Substitutions in a nanobody designed against a transposase

The target is a transposase, or possibly one domain of it, from the Bacteroidota/Chlorobiota group.

Target sequence: MAKVKRTWSIDEKVAILLDIEKIGIVEGCRKHGIYSTTYYDWLKKYRSEGESGLKPNYRKKTDKDMKKLQVENDRLKRLLAEKELELGIKDELLKKKMQQWKNAKQ

Starting nanobody, numbered sequentially along the chain: QVQLQESGGGLVQAGGSLKLSCTASGLISRLSAMGWFRQIARKKREFVASIRMISGTTNYLDSVKGRFIISRDDAKNTLYLQMNSLKPEDTAVYYCAAAEDGSGSFSPESYDYWGQGTQVTVSS

This is the structural model for those sequences.
Amino acid sequence: MAKVKRTWSIDEKVAILLDIEKIGIVEGCRKHGIYSTTYYDWLKKYRSEGESGLKPNYRKKTDKDMKKLQVENDRLKRLLAEKELELGIKDELLKKKMQQWKNAKQ
Amino acid sequence: QVQLQESGGGLVQAGGSLKLSCTASGLISRLSAMGWFRQIARKKREFVASIRMISGTTNYLDSVKGRFIISRDDAKNTLYLQMNSLKPEDTAVYYCAAAEDGSGSFSPESYDYWGQGTQVTVSS
């Protein structure tokens, strides 16, 4: 029968995938009023990312998204390195103060 | 578009165990079922076990129920067949199979992709 375009909930998509698994692609797509290409798209997303892949606004991260994450990762690494240096300097100062206290005690 | 490679076959004494593996590669995202078949001399390929990729539903040949366990590791794209309490009658070439439309999963005709097979020999 003719396919009707509409918004499907995650639960509806999972139920349709399970029914198609049981009754077959041709009969299942006909029964639920979807194209086989829609079924394959849902199956691919579900197999890759589970239910989260079936969200209405799902899309894979782009190269732009990956570059943005890499820039932020590099920034955080630099900040971590700066904090490690600061900690090292403070640790050395603390060690000097502790040695001074030991010397004054004698 | 899907390549299947079996491993784990060999010679084992009756009562022993073997674990078969089947690694799937290629366009595997469209698979809805995977299974194991075996071919005993002078017979057609016999269904052994299947698993459905979404529901996890398993099916077994009656004569292997309780002795064989089908399972899969999605991270490795690998199908397993744990064969316990092996009998000489289990001697066969075991084939891994996969289907995009697995609704007829007991029939070899329902499976689109096949491995080359691995020999399992059970000595008495």

All structures and changes in binding described here are computational predictions, and none has been checked by experiment.

Mutant 1. Ser29Trp, in CDR1, increases predicted affinity over the starting design. The serine rests only against target Lys44, whereas the tryptophan spreads across Tyr40, Leu43, Lys44 and Arg47 and adds a backbone hydrogen bond to Arg47. The broad indole ring probably suits this helical surface of aromatic, aliphatic and long basic side chains. The gain comes despite losses elsewhere: binder Ile28 gives up its hydrogen bond to target Arg47, Ile54 its contact with target Tyr46, and Ser103 its contact with target Ile23. This mutant becomes the current lead.

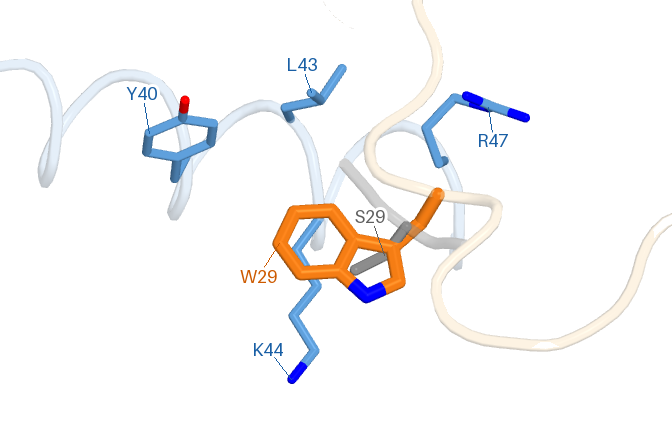
Ser29Trp beside target Tyr40, Leu43, Lys44 and Arg47, with the old side chain in gray, the new one in orange and target residues in blue. In every panel, a dashed line is a polar contact in that particular model; the description keeps to bonds found in a majority of the models.

Mutant 2. Met53Arg, in CDR2, is expected to be a much weaker binder than the current lead. The methionine lies against target Arg47 and makes a backbone hydrogen bond to target Glu21. The mutant cannot be placed reliably on the target, so its contacts are unknown, but a new positive charge beside Arg47 would plausibly be repelled. Met53 is retained.

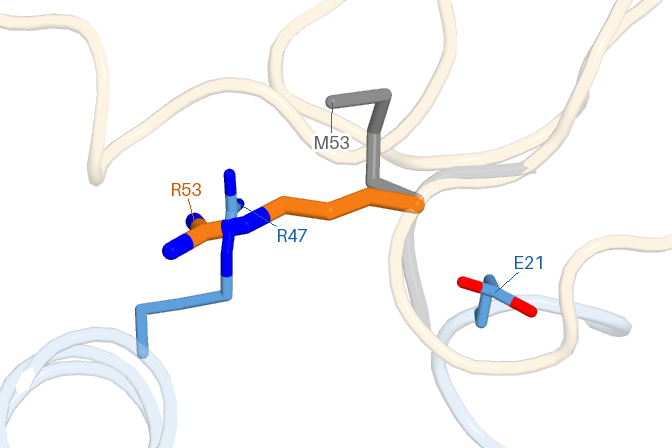
Met53Arg overlaid on the earlier design's pose, with target Glu21 and Arg47.

Mutant 3. With Arg30Met + Arg52Asn + Ser55Arg, predicted affinity decreases sharply and no dependable binding mode emerges. In the current lead, Arg30 of CDR1 contacts target Tyr40. In CDR2, Arg52 leans on target Glu21 and hydrogen bonds to its backbone, while Ser55 bonds to Glu21 through both backbone and side chain. Disturbing the polar contacts around Glu21 is a possible cause, although this mutant cannot separate the three substitutions. None is kept.

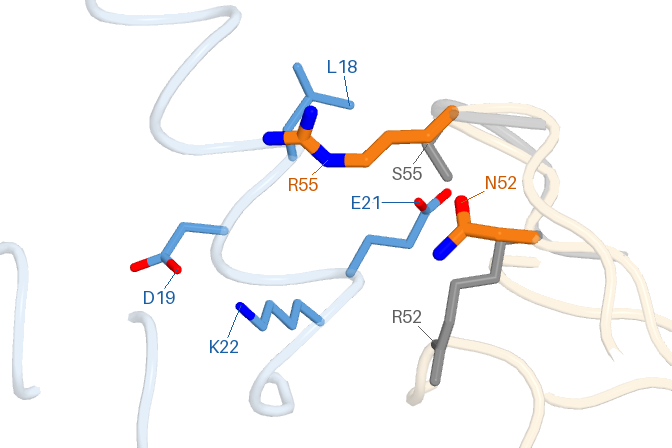
Ser55Arg and Arg52Asn overlaid on the earlier design's pose, near target Leu18, Asp19, Glu21 and Lys22.

Mutant 4. Leu31Glu, in CDR1, greatly decreases predicted affinity and leaves the complex poorly defined. The leucine engages the target through a backbone hydrogen bond to Arg47, which glutamate could in principle preserve, so the contacts do not explain the result. The hydrophobic side chain may support the loop, or occupy a sheltered spot where a charge is costly even with basic target residues nearby. Leu31 stays.

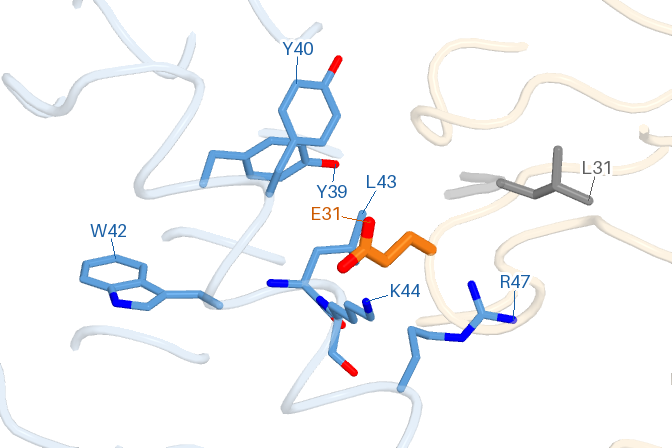
Leu31Glu overlaid on the earlier design's pose, with target Tyr39, Tyr40, Trp42, Leu43, Lys44 and Arg47.

Mutant 5. Glu100Trp, in CDR3, is predicted to bind far more weakly. The glutamate only grazes target Ile25, so little direct contact is at stake, yet the mutant has no trustworthy placement. A bulky ring in place of an acid might distort CDR3, where neighboring Asp101 lies against target Gly24 and Ile25 and hydrogen bonds to the Ile25 backbone. The current lead is unchanged.

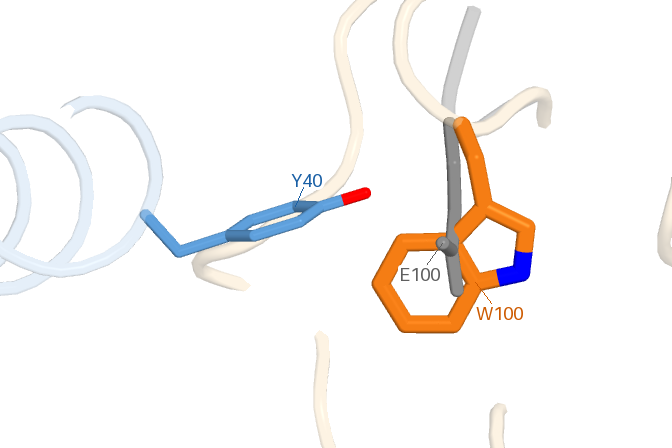
Glu100Trp overlaid on the earlier design's pose, with target Tyr40.

Mutant 6. Ser103Thr, in CDR3, leaves predicted affinity about the same. The serine brushes target Lys22, while the threonine, with its extra methyl group, settles against target Ile23. Binder Ile28 also regains its backbone hydrogen bond to target Arg47. These added contacts bring no clear benefit, and the substitution is not carried forward.

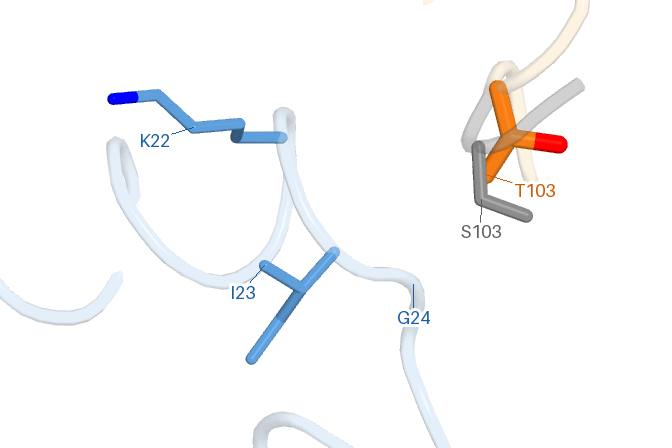
Ser103Thr beside target Lys22, Ile23 and Gly24.

Mutant 7. For Ser55Glu, in CDR2, predicted affinity decreases steeply, and the binding geometry becomes uncertain. The serine's backbone and hydroxyl both hydrogen bond to target Glu21. Glutamate is longer, cannot replace the hydroxyl as a donor and brings a negative charge toward another, any of which could disrupt this arrangement. Ser55 remains.

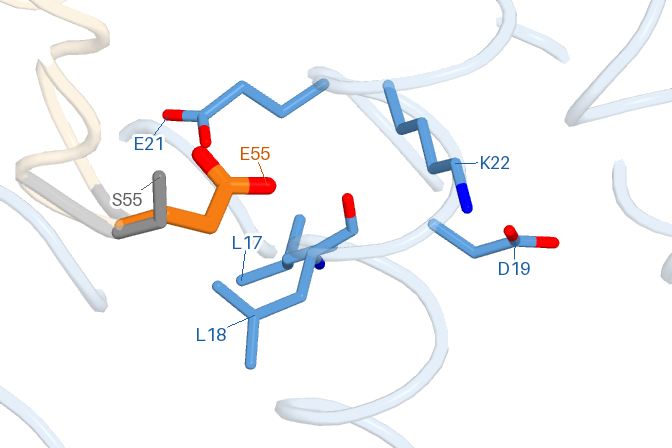
Ser55Glu overlaid on the earlier design's pose, with target Leu17, Leu18, Asp19, Glu21 and Lys22.

Mutant 8. Arg52Pro, in CDR2, is expected to be a stronger binder. Proline keeps the contact with target Glu21 but loses the arginine's hydrogen bond to that residue's backbone. Elsewhere, binder Ile28 recovers its backbone bond to target Arg47, and binder Ser103 comes against Glu21 as Ile54 loses its side-chain contact there. Removing a long side chain may let the loops settle more comfortably around Glu21, and the arginine's positive charge appears unnecessary. This mutant, carrying Trp29 and Pro52, becomes the current lead.

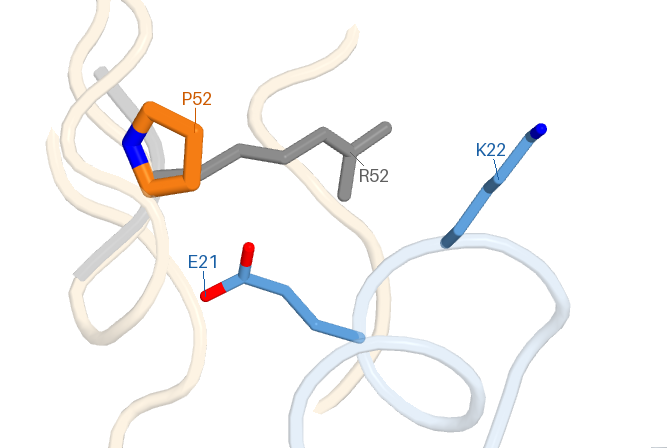
Arg52Pro beside target Glu21 and Lys22.

Mutant 9. Trp29Glu + Ser55Asn + Ser103Asn causes a large decrease in predicted affinity, with no credible model of the complex. The substitutions reach all three CDRs. They remove the ring covering target Tyr40, Leu43, Lys44 and Arg47, replace the hydroxyl bonded to target Glu21, and enlarge Ser103, which also touches Glu21. Either of the first two could be damaging, but their individual effects are unresolved. All three are discarded.

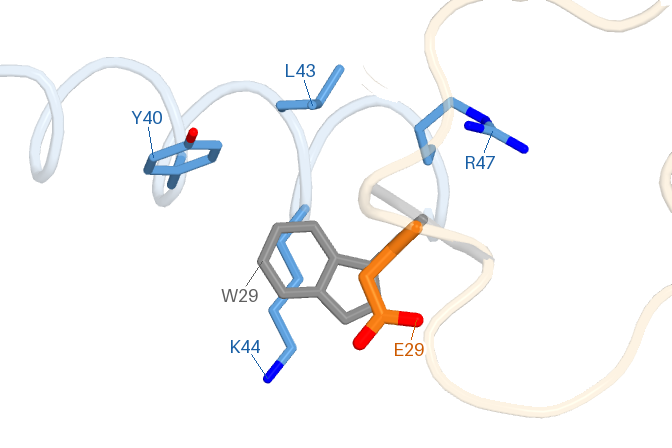
Trp29Glu overlaid on the earlier design's pose, with target Tyr40, Leu43, Lys44 and Arg47.

Mutant 10. Ile54Thr, in CDR2, is expected to be a far weaker binder, and its position on the target is unresolved. The isoleucine sits against target Leu17, Leu18 and Tyr46 and makes a backbone hydrogen bond to Glu21. Threonine keeps the branched shape but is smaller and polar, so it probably underfills this hydrophobic patch and puts a hydroxyl in unfavorable surroundings. Ile54 is kept.

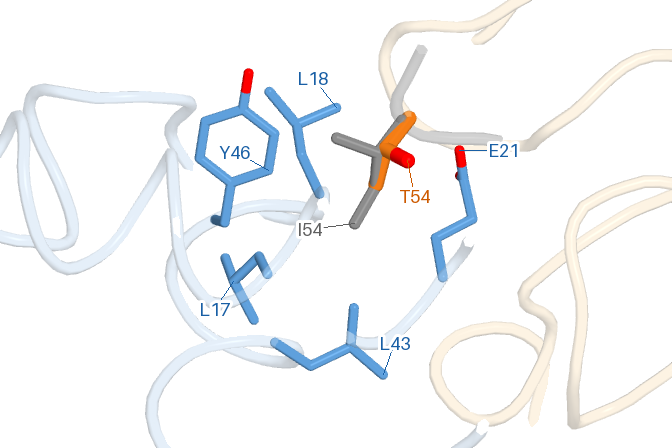
Ile54Thr overlaid on the earlier design's pose, with target Leu17, Leu18, Glu21, Leu43 and Tyr46.

Mutant 11. Predicted affinity decreases greatly with Trp29Ile, in CDR1, and the modelled complex is unreliable. Isoleucine is hydrophobic but lacks the flat face that tryptophan lays across target Tyr40, Leu43, Lys44 and Arg47. Because the starting design accommodates serine here, lost surface may not be the whole explanation, and branching close to the backbone could also hinder the loop. Trp29 stays.

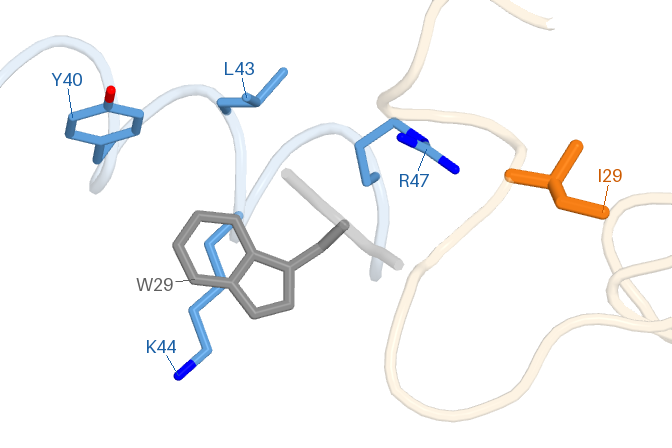
Trp29Ile overlaid on the earlier design's pose, with target Tyr40, Leu43, Lys44 and Arg47.

Mutant 12. Ile28Leu + Ser103Pro + Ser105Arg increases predicted affinity. In CDR1, Leu28 keeps the isoleucine's backbone hydrogen bond to target Arg47. In CDR3, Pro103 rests against target Lys22, where the serine met Glu21, and Arg105 skims target Lys22, Ile23 and Gly24, where the serine had no steady contact. Proline may stiffen the loop and arginine may extend the interface a little, but no substitution can be credited alone. All three enter the current lead.

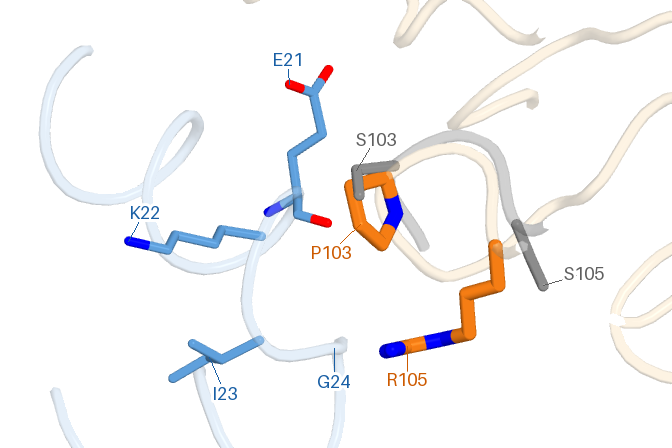
Ser103Pro and Ser105Arg beside target Glu21, Lys22, Ile23 and Gly24.

Mutant 13. Glu100Asp, in CDR3, makes no appreciable difference to predicted affinity. Both acids have only glancing contact with target Ile25, and binder Leu28 loses its backbone hydrogen bond to target Arg47 without evident cost. Alongside Glu100Trp, this suggests that the position tolerates a shorter acid but not a large aromatic group. The current lead keeps Glu100.

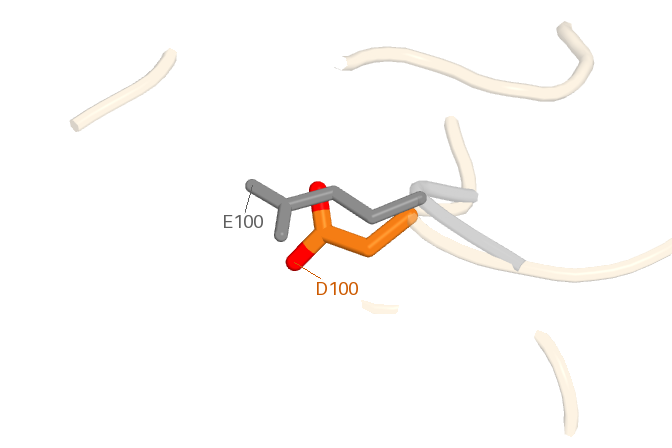
Glu100Asp, with no target residue close enough to be drawn.

Mutant 14. Leu31Gln, in CDR1, is expected to be a much weaker binder, with no well-defined arrangement on the target. The leucine's contact is again its backbone hydrogen bond to target Arg47. Since neutral glutamine fares poorly, as glutamate does, charge alone is an unlikely cause. The position more probably needs leucine's nonpolar character or shape, and Leu31 is retained.

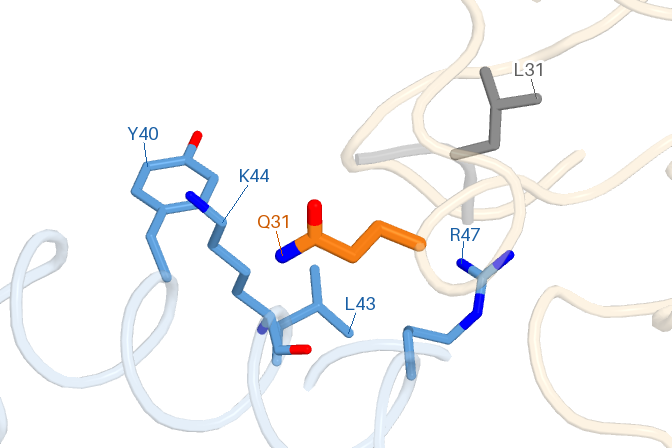
Leu31Gln overlaid on the earlier design's pose, with target Tyr40, Leu43, Lys44 and Arg47.

Mutant 15. Ile54Trp, in CDR2, sharply decreases predicted affinity and yields no reliable placement. In the current lead the isoleucine nestles among target Leu17, Leu18, Glu21 and Tyr46, with a backbone hydrogen bond to Glu21. Tryptophan is probably too large for this space. Together with Ile54Thr, the result points to a site that selects for both size and hydrophobicity. Ile54 remains.

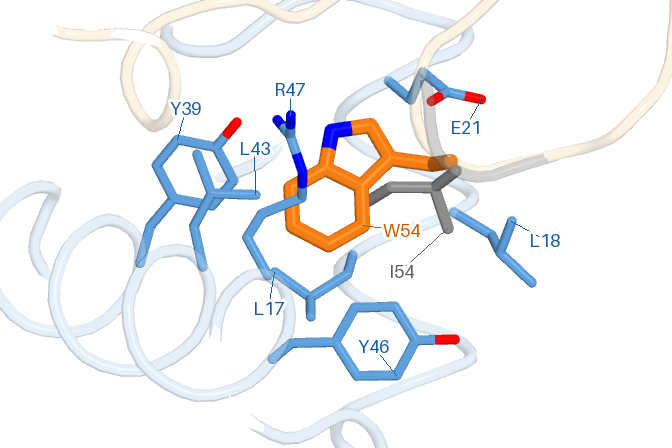
Ile54Trp overlaid on the earlier design's pose, with target Leu17, Leu18, Glu21, Tyr39, Leu43, Tyr46 and Arg47.

Mutant 16. With Pro52Gly, in CDR2, predicted affinity is essentially unchanged. Proline lies against target Glu21, which glycine scarcely reaches. Binder Ile54 gains a contact with target Leu43, while binder Arg30 loses its contact with target Tyr40. That flexible glycine matches rigid proline suggests that Arg52Pro helps by removing the arginine more than by stiffening the loop. Pro52 is kept.

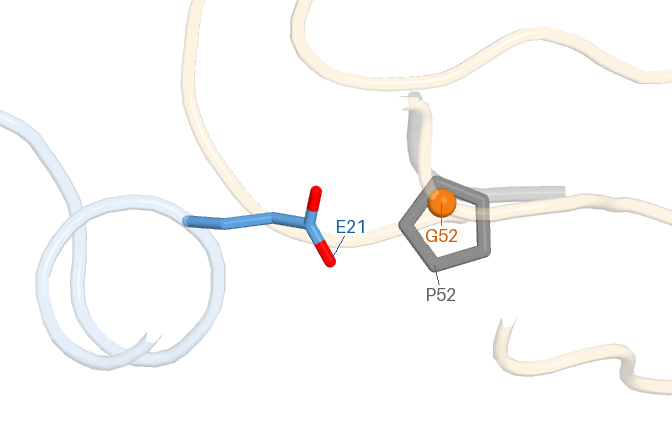
Pro52Gly beside target Glu21.

Mutant 17. Ser55Arg, in CDR2, is predicted to be a far weaker binder, and its binding mode is undetermined. Although arginine complements the charge of target Glu21, it probably cannot reproduce the short-range hydrogen bonding of the serine. Long side chains of either charge thus fare badly here, which suggests that size and geometry dominate. This substitution might also be enough to account for mutant 3. The current lead stands.

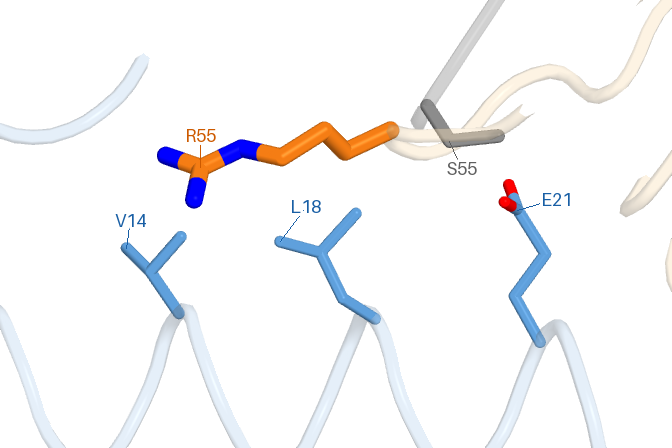
Ser55Arg overlaid on the earlier design's pose, with target Val14, Leu18 and Glu21.

The best design overall is mutant 12, which differs from the start by Ile28Leu + Ser29Trp + Arg52Pro + Ser103Pro + Ser105Arg. It is expected to be a much stronger binder than the starting nanobody, and its interface is modelled with confidence.

Final sequence: QVQLQESGGGLVQAGGSLKLSCTASGLLWRLSAMGWFRQIARKKREFVASIPMISGTTNYLDSVKGRFIISRDDAKNTLYLQMNSLKPEDTAVYYCAAAEDGPGRFSPESYDYWGQGTQVTVSS

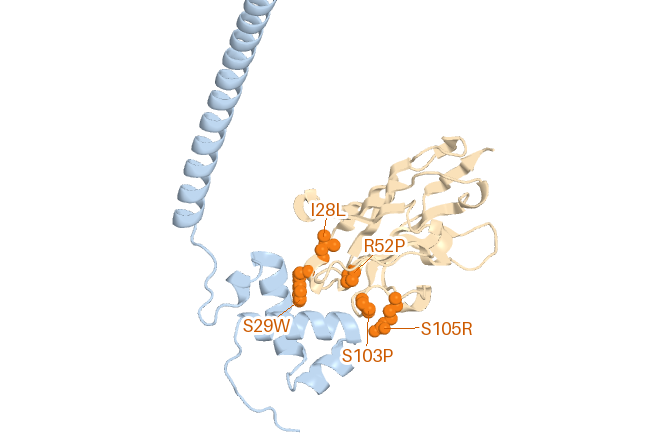
The whole final complex, with the target in pale blue, the binder in pale orange and the side chains that differ from the start as orange spheres.

The predictions favor a binder that engages target Glu21 and Arg47 with hydrogen bonds, largely from its backbone, and fits the nonpolar surfaces beside them. In CDR1, they favor tryptophan at position 29 to cover target Tyr40, Leu43 and Lys44, and leucine at 31. In CDR2, they favor a compact residue at 52, uncharged methionine at 53 against target Arg47, a medium-sized hydrophobic residue at 54 against target Leu17, Leu18 and Tyr46, and a small hydroxyl-bearing serine at 55 for target Glu21. In CDR3, Asp101 meets target Gly24 and Ile25 but is never varied, and Pro103 and Arg105 are supported only as a set with Leu28. The predictions disfavor isoleucine at binder position 29, polar replacements at 31, arginine at 53, a smaller polar or much larger residue at 54, long charged side chains at 55 and a bulky ring at 100. Pairing opposite charges across this interface appears less useful than matching side-chain size and shape.